Researcher: The target is a DUF4327 domain-containing protein from Cyanophyceae: MNTTIKYDIEVIKEEALQLVKKRLVNRQQPIYTLCKYIPHRDWVNFELELEKNEFLLRDRIIDLLNHESWEDDAGCI

The starting antibody Fv, numbered sequentially along each chain, is: VH: QVQLVQSGAEVKKPGASVKVSCKASGYTFTDYSMHWVRQAPGQGLEWVGWILRLTGRTFYAQKFRGRVTMTRDTSISTAYMELSRLRSDDTAVYYCARGGEGNGGGFGTFDPWGRGTLVTVSS VL: QAVLTQPPSVSGAPGQRVTISCTGSSSNIGADEFVHWYQQLPGTAPKLLIYENNNRPSGVPDRFSGSKSGTSASLAITGLQAEDEADYYCQSWDLSSRADVFGGGTQLTVL

The predicted pose of the binder on its target:
Amino acid sequence: MNTTIKYDIEVIKEEALQLVKKRLVNRQQPIYTLCKYIPHRDWVNFELELEKNEFLLRDRIIDLLNHESWEDDAGCI
Amino acid sequence: QVQLVQSGAEVKKPGASVKVSCKASGYTFTDYSMHWVRQAPGQGLEWVGWILRLTGRTFYAQKFRGRVTMTRDTSISTAYMELSRLRSDDTAVYYCARGGEGNGGGFGTFDPWGRGTLVTVSS
Amino acid sequence: QAVLTQPPSVSGAPGQRVTISCTGSSSNIGADEFVHWYQQLPGTAPKLLIYENNNRPSGVPDRFSGSKSGTSASLAITGLQAEDEADYYCQSWDLSSRADVFGGGTQLTVL
């Protein structure tokens, strides 16, 4: 049985939030910045899920997170 | 060799529509997005919009929304741009350009470009 | 009305070094967006010259180089040759308009 990790939009949002919290990326960076943390084999599924949910790889990470954390708003300069 | 071959020059009257084609060869058509960029005579480059590689969804620059439609036929590796309600200031060379993709670098680039299609709008 | 600002023209003699600036804003170059450069020879389509700030595609000589700092980018051409006479455009993604944006173009003259 070939099992692959599924990237649904909620998983993508959560992983992006964790990367922001770890300061590996920031909210003002493009979503495609996340790709260096995603295995190459999962890139198609990641892109497809974003497109289905009307996100572009060229949008900002903050657009993906959409008010999900007020912590970043309080700390944003 | 990767090539984008565009349809020939067009002369249109104000209020008409034009549909420019762009036939791709030398690569897997659905692995890359396609962009449209125009250049008015003696002017710089202006992005019109793009069609995404996986879903074929389209995004247009704000000034063209409502007047432009981008489509593709993946069975013949061909992209199209249709611009309606033409005005004299739509006179330009219209280029298709392959959007760079992926994890090897080049995301967000335009490579290659078609040779362009001159659209002249005159009364 | 170009979103990215370039000098309209630059010139240099054969063998010299020239630079072409490209100034954007916090919604594009300053938002950690890549800058790409295109060369347009007279009567031809643009050709990708530099991508992702400072990388050369295969076939582009190493006398072309790029850099980025803050809200600005620069294209440098060393060992200038007559065939470098062309228009040069910078390009980036603009987050606020969700569009690709270009500089107004720079006409390079080789004297």
């Amino acid at each position: 049985m070939n099992t692959t990790i599924k990237y649904d939009i909620e998983v993508i949002k959560e992983e992006a939030l964790q990367l922001v919290k770890k300061r590996l990326v920031n909210r003002q960076q493009p979503i495609y910045t996340l790709c260096k943390y995603i295995p190459h084999r999962d890139w198609v599924n990641f892109e497809l899920e974003l497109e289905k949910n009307e996100f572009l790889l060229r949008d900002r990470i903050i657009d993906l997170l959409n008010h999900e954390s007020w912590e970043d708003d309080a700390g944003c300069i | 060799q990767v090539q984008l071959v565009q349809s020939g020059a067009e002369v249109k009257k104000p209020g008409a529509s034009v549909k420019v084609s762009c036939k791709a060869s030398g690569y897997t058509f659905t692995d890359y997005s396609m962009h449209w960029v125009r250049q008015a005579p003696g002017q710089g480059l202006e992005w019109v919009g793009w069609i995404l590689r996986l879903t074929g969804r389209t995004f247009y620059a704000q000034k063209f929304r409502g007047r432009v439609t981008m489509t593709r036929d993946t069975s013949i590796s061909t992209a199209y741009m249709e611009l309606s309600r033409l005005r004299s200031d739509d006179t330009a060379v219209y280029y298709c350009a392959r959007g760079g993709e992926g994890n090897g670098g080049g995301f967000g680039t335009f490579d290659p470009w078609g040779r362009g299609t001159l659209v002249t709008v005159s009364s | 009305q170009a979103v990215l600002t370039q000098p309209p023209s630059v010139s240099g003699a054969p063998g010299q070094r020239v630079t072409i600036s490209c100034t954007g804003s916090s919604s594009n170059i300053g938002a950690d967006e890549f800058v790409h450069w295109y060369q347009q020879l007279p009567g031809t389509a643009p050709k990708l010259l530099i991508y992702e700030n400072n990388n050369r595609p295969s076939g582009v000589p190493d006398r072309f180089s790029g850099s980025k700092s803050g809200t600005s980018a620069s294209l440098a051409i060393t060992g200038l040759q007559a065939e470098d006479e062309a228009d040069y455009y910078c390009q980036s993604w603009d987050l606020s308009s969700r569009a690709d944006v270009f500089g107004g173009g720079t006409q390079l003259t080789v004297l």

Modeller: All binding effects here are estimated from computed structures, and none has been tested experimentally.

Researcher: Heavy Leu52 touches target Glu51 and Leu56, and heavy Phe107 target Tyr32, Leu57 and Arg58. Light Leu95 meets target Asp59 and Arg60, while light Asp100 salt-bridges target Arg58. How would heavy p.Leu52Trp and p.Phe107Tyr with light p.Leu95Asp and p.Asp100Gln fare?

Modeller: Likely far worse than the starting design, our template. No reliable pose emerges, though extra bulk or a lost charge pair could be responsible.

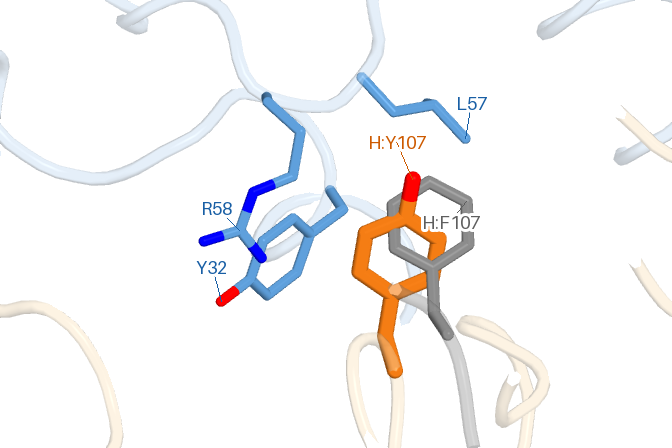
Heavy p.Phe107Tyr, old side chain gray and new orange, with target Tyr32, Leu57 and Arg58 in blue. In every panel, a dashed line is a polar contact in that particular model; the discussion ignores those that don't recur across predictions.

Researcher: Heavy His35 grazes target Arg58. What does heavy p.His35Asp do to the complex, together with light p.Leu95Ile beside target Asp59 and Arg60?

Modeller: Nothing notable is predicted, so the template stays. The aspartate finds no stable partner and the isoleucine keeps target Arg60, suggesting some tolerance at both positions.

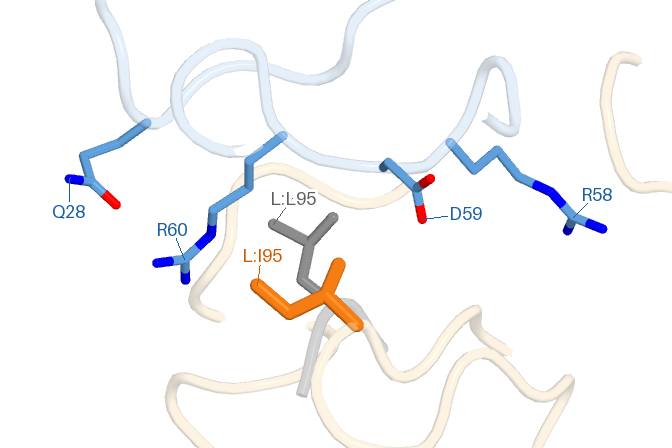
Light p.Leu95Ile with target Arg58, Asp59 and Arg60.

Researcher: Heavy Arg53 salt-bridges target Glu47, while heavy Arg57 pairs with target Glu54 and hydrogen-bonds the Glu51 backbone. Are heavy p.Arg53Gln and p.Arg57Lys bad news?

Modeller: Yes, predicted binding suffers badly, and the pose is uncertain. Lysine keeps its predecessor's charge and glutamine doesn't, so I suspect the bridge to target Glu47.

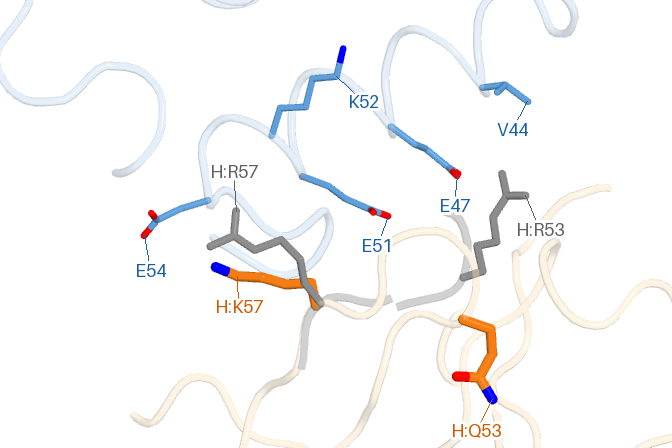
Heavy p.Arg53Gln and p.Arg57Lys, overlaid on the template's pose, with target Glu47, Glu51 and Glu54.

Researcher: Light Ala31 only brushes target Gln28 and Pro30. Would skipping light p.Ala31Phe mean missing a better binder?

Modeller: No, it is expected to bind about the same. The ring reaches target Gln28 and Gln29, but light Glu33 leaves target Pro30, perhaps an even trade.

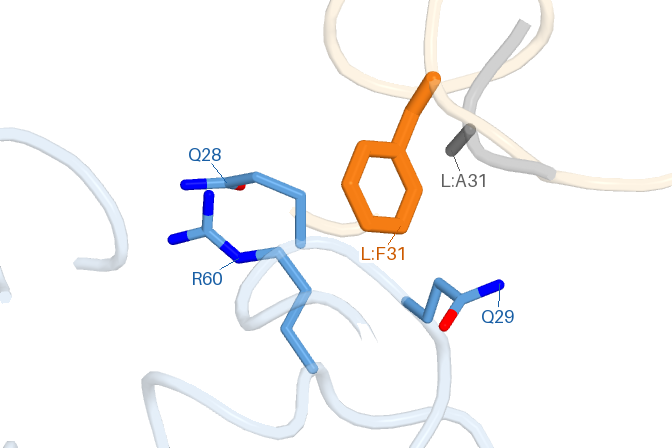
Light p.Ala31Phe with target Gln28, Gln29 and Arg60.

Researcher: Heavy Leu54 lies against target Val44, Glu47 and Leu48, and heavy Arg57 against target Glu54. Light Phe34 touches target Tyr32; light Trp93 covers target Leu56 and Arg58, hydrogen-bonding the latter's backbone. With heavy p.Leu54Met and p.Arg57Gln plus light p.Phe34Trp and p.Trp93Gln, does predicted binding go down?

Modeller: Yes, it drops steeply in the model, leaving no trustworthy pose. Losing both a salt bridge and the tryptophan's broad face could explain that.

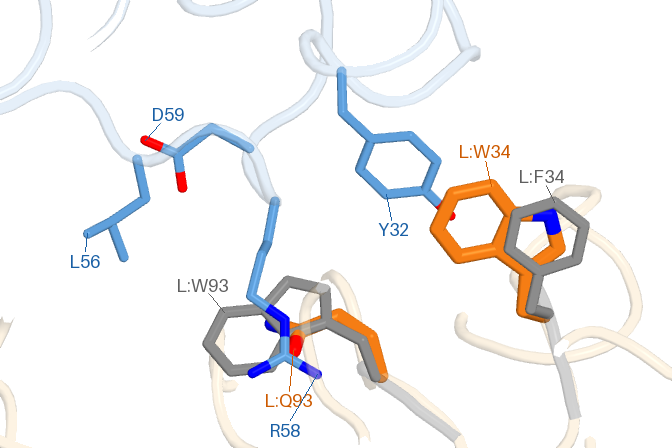
Light p.Trp93Gln and p.Phe34Trp, overlaid on the template's pose, with target Tyr32, Leu56 and Arg58.

Researcher: How would heavy p.Phe107Ile fare alone, replacing the ring against target Tyr32, Leu57 and Arg58?

Modeller: Likely far better, and it becomes the template. Isoleucine keeps target Tyr32 and Arg58, and heavy Leu54 gains target Glu51, although light CDR1 loses contacts. A smaller, branched hydrophobe may let the heavy chain seat better.

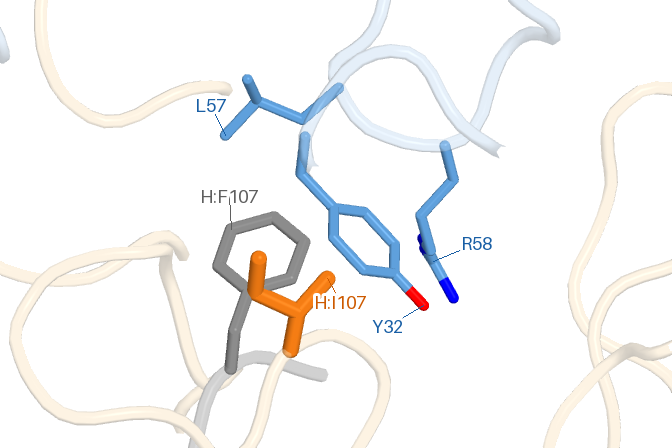
Heavy p.Phe107Ile with target Tyr32, Leu57 and Arg58.

Researcher: Heavy Met34 has no lasting target contact, and heavy Thr55 hydrogen-bonds target Glu51. Light Glu33 skims target Arg58 and Arg60, and light Trp93 holds target Leu56 and Arg58. What do heavy p.Met34Ile and p.Thr55Ser with light p.Glu33Trp and p.Trp93Tyr do?

Modeller: They greatly weaken the modelled complex. Serine keeps the hydrogen bonds and light Trp33 reaches target Pro30 and Arg58. However, light Tyr93 loses target Leu56 and the Arg58 backbone bond, a plausible cause.

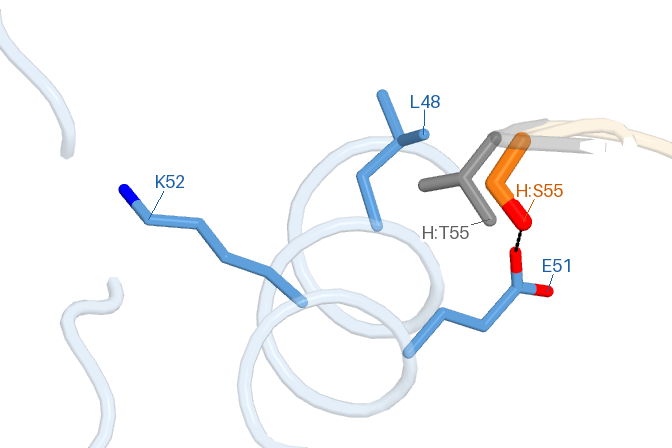
Heavy p.Thr55Ser with target Leu48, Glu51 and Lys52.

Researcher: Heavy Gly105 lacks a regular target partner, and light Leu95 rests on target Arg60. Is heavy p.Gly105Lys with light p.Leu95Val bad news?

Modeller: No, predicted binding rises, and both enter the template. Valine keeps target Arg60, lysine stays unpartnered, and light Phe34 regains target Tyr32. Neither replacement can be credited separately.

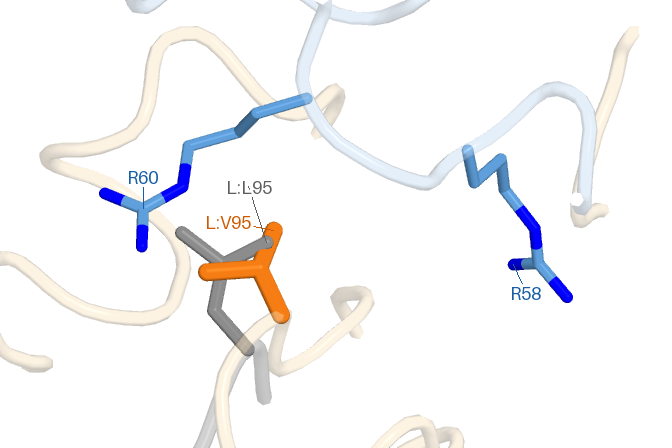
Light p.Leu95Val with target Arg58 and Arg60.

Researcher: Heavy Thr55 bonds to target Glu51, and heavy Ile107 touches target Tyr32, Leu57 and Arg58. Light Trp93 and Val95 together cover target Leu56, Arg58 and Arg60. Would I miss anything by dropping heavy p.Thr55Arg and p.Ile107Glu with light p.Trp93Gln and p.Val95Tyr?

Modeller: No, computed binding declines sharply. The new residues all touch the target, but the hydrogen bonds to its Glu51 and Arg58 vanish and its Leu56 loses cover, which probably matters more.

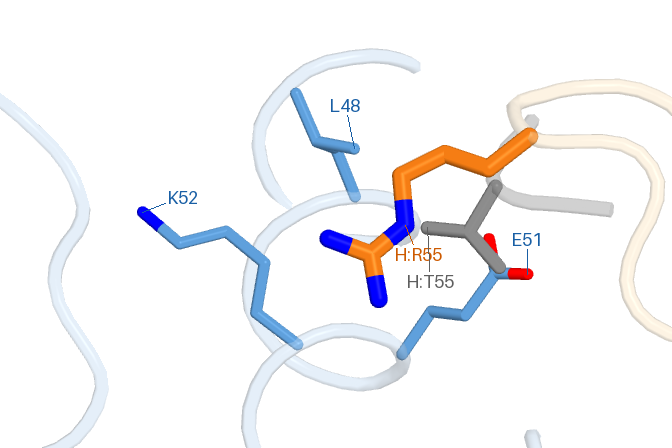
Heavy p.Thr55Arg with target Leu48, Glu51 and Lys52.

Researcher: Heavy Gly100 makes no persistent target contact. If I introduce heavy p.Gly100His, does predicted binding fall?

Modeller: No, it holds steady in the model, probably because histidine doesn't engage the target either. The template is unchanged.

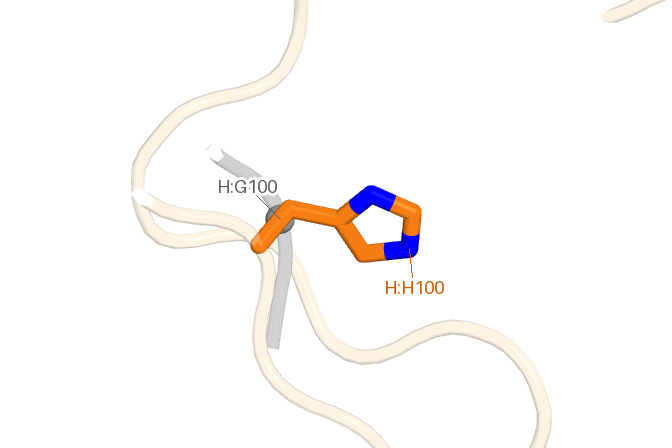
Heavy p.Gly100His, with no target residue near enough to draw.

Researcher: Heavy Leu54 and Thr55 line the target helix from Val44 to Glu51, heavy Ile107 meets target Tyr32, Leu57 and Arg58, and light Glu33 touches target Pro30. How would heavy p.Leu54Tyr, p.Thr55Ser and p.Ile107Phe with light p.Glu33Gln fare?

Modeller: Likely on par with the template, which stays. Tyrosine keeps target Val44 and Glu47, and serine bonds to target Glu51, while target Leu56 loses packing. The contacts don't explain why restoring phenylalanine is tolerated in this mutant.

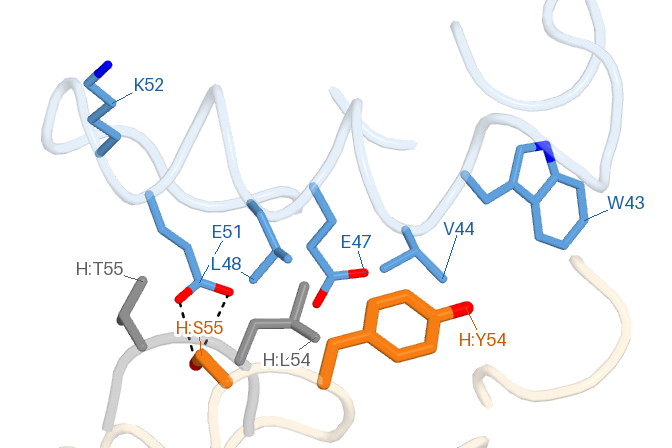
Heavy p.Leu54Tyr and p.Thr55Ser with target Val44, Glu47, Leu48 and Glu51.

Researcher: What does light p.Glu33Tyr, at that contact with target Pro30, do to the complex?

Modeller: Nothing notable to its predicted strength. Tyrosine keeps that contact and adds packing and a backbone hydrogen bond at target Arg58, so extra contacts need not bring a gain.

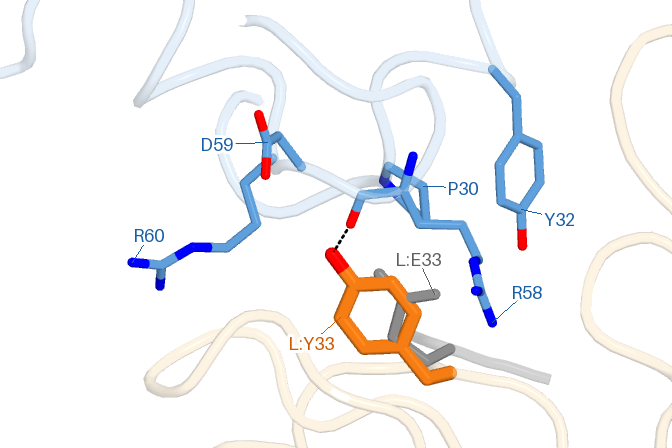
Light p.Glu33Tyr with target Pro30, Tyr32 and Arg58.

Researcher: Heavy Leu52 sits against target Glu51 and Leu56, and heavy Arg53 pairs with target Glu47. Are heavy p.Leu52Lys and p.Arg53Gln bad news?

Modeller: Yes, modelled binding suffers severely. Lysine bridges target Glu47 and Glu51, but glutamine disengages, and packing on target Leu48 and Leu56 erodes. New charge pairs apparently cannot repay those losses.

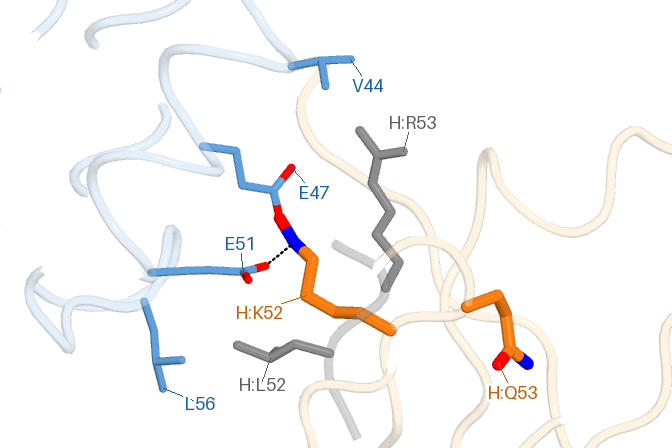
Heavy p.Leu52Lys and p.Arg53Gln with target Glu47, Glu51 and Leu56.

Researcher: Heavy Arg57 bridges target Glu54, heavy Asn103 touches target Cys35 and Trp43, and heavy Gly100 and Gly104 lack stable target contacts. Would dropping heavy p.Arg57Lys, p.Gly100His, p.Asn103Gly and p.Gly104Asp mean missing a better binder?

Modeller: Yes, this mutant is predicted to bind better and becomes the template. Lysine keeps the bridge and hydrogen-bonds the target Lys52 backbone, while heavy Phe59 gains target Glu54. The other replacements hold no target residue but might reshape heavy CDR3, so the credit is unresolved.

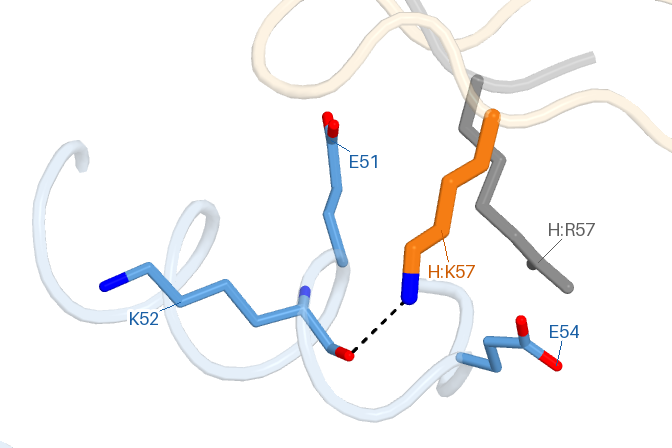
Heavy p.Arg57Lys with target Glu51, Lys52 and Glu54.

Researcher: Heavy Arg53 still pairs with target Glu47. Light Arg98 bridges target Asp59 and contacts target Leu56 and the Glu54 backbone. With heavy p.Arg53Gln and light p.Arg98Phe, does predicted binding go down?

Modeller: Yes, the estimate plunges, with no dependable pose. Removing salt bridges from both chains is the likely reason.

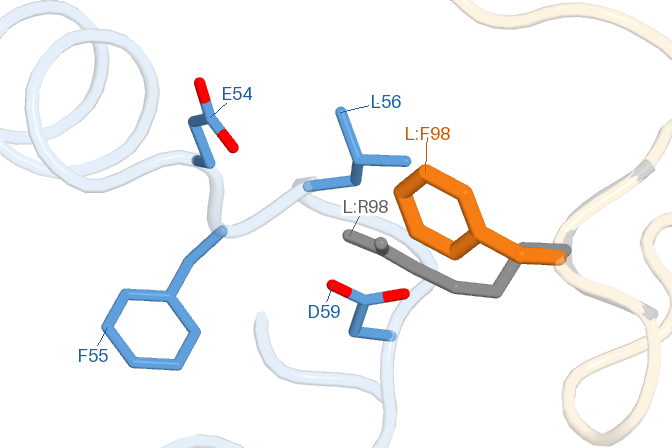
Light p.Arg98Phe, overlaid on the template's pose, with target Glu54, Leu56 and Asp59.

Researcher: Heavy Ile107 touches target Tyr32 and Arg58, and light Ala31 grazes target Gln28 and Pro30. How would heavy p.Ile107Val with light p.Ala31Leu fare?

Modeller: Likely worse than the template. Valine keeps both partners and leucine reaches target Arg60, but light Glu33 loses target Pro30. Valine may underfill its site, or leucine may disturb its loop.

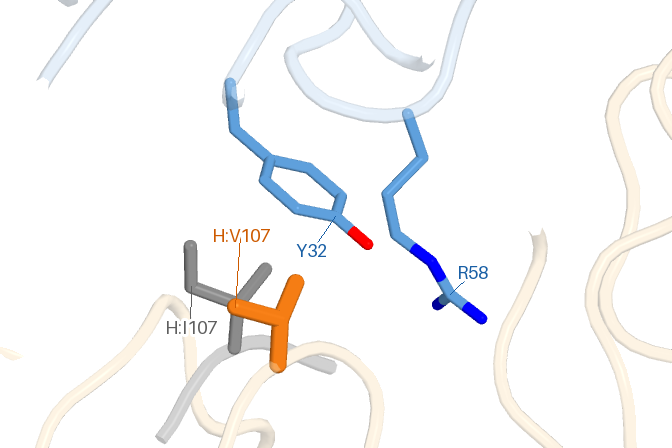
Heavy p.Ile107Val with target Tyr32 and Arg58.

Researcher: Heavy Thr55 holds target Glu51 and Lys52, and heavy Ile107 target Tyr32 and Arg58. Light Glu33 meets target Pro30, and light Trp93 target Leu56 and Arg58. What do heavy p.Thr55Gly and p.Ile107Val with light p.Glu33Leu and p.Trp93Phe do?

Modeller: They weaken the predicted complex greatly. Valine and leucine both touch target Tyr32, but glycine lets go of the helix. Phenylalanine preserves packing yet lacks tryptophan's ring NH, and the bond to the target Arg58 backbone disappears. The missing hydrogen bonds plausibly contribute.

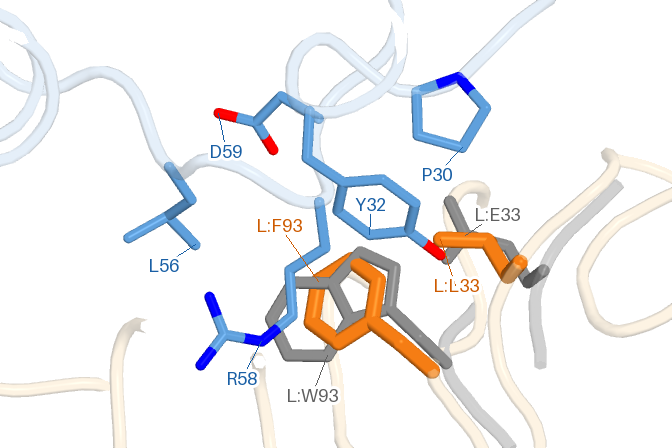
Light p.Trp93Phe and p.Glu33Leu with target Pro30, Tyr32, Leu56 and Arg58.

Researcher: Which design comes out best overall?

Modeller: The current template, predicted to be far better than the start, with a confidently modelled interface. It carries heavy p.Arg57Lys, p.Gly100His, p.Asn103Gly, p.Gly104Asp, p.Gly105Lys and p.Phe107Ile, plus light p.Leu95Val: VH: QVQLVQSGAEVKKPGASVKVSCKASGYTFTDYSMHWVRQAPGQGLEWVGWILRLTGKTFYAQKFRGRVTMTRDTSISTAYMELSRLRSDDTAVYYCARGHEGGDKGIGTFDPWGRGTLVTVSS VL: QAVLTQPPSVSGAPGQRVTISCTGSSSNIGADEFVHWYQQLPGTAPKLLIYENNNRPSGVPDRFSGSKSGTSASLAITGLQAEDEADYYCQSWDVSSRADVFGGGTQLTVL

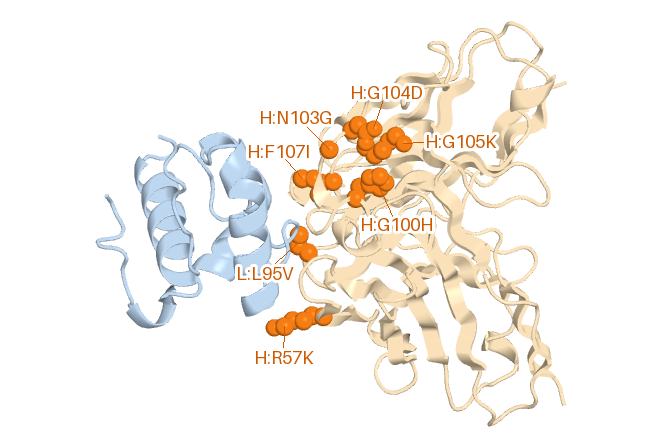
The final complex, target pale blue and binder pale orange, with side chains differing from the start as orange spheres.

Researcher: So what does this target want from a binder?

Modeller: The predictions favor hydrophobic packing bordered by complementary charges. Heavy Trp50, Leu52 and Phe59 and light Trp93 gather around target Leu56. Heavy Arg53, heavy Lys57 and light Arg98 pair with target Glu47, Glu54 and Asp59 respectively, and light Asp100 with target Arg58. They also favor a small hydroxyl side chain at heavy 55 for target Glu51, and isoleucine at heavy 107 against target Tyr32 and Arg58, the only replacement that improves the prediction when made alone.

They argue against replacing heavy Leu52, heavy Arg53 or light Trp93, or removing the hydroxyl at heavy 55, though each warning rests on combined replacements. Aromatic rings at light 31 or 33 add contacts without a predicted benefit.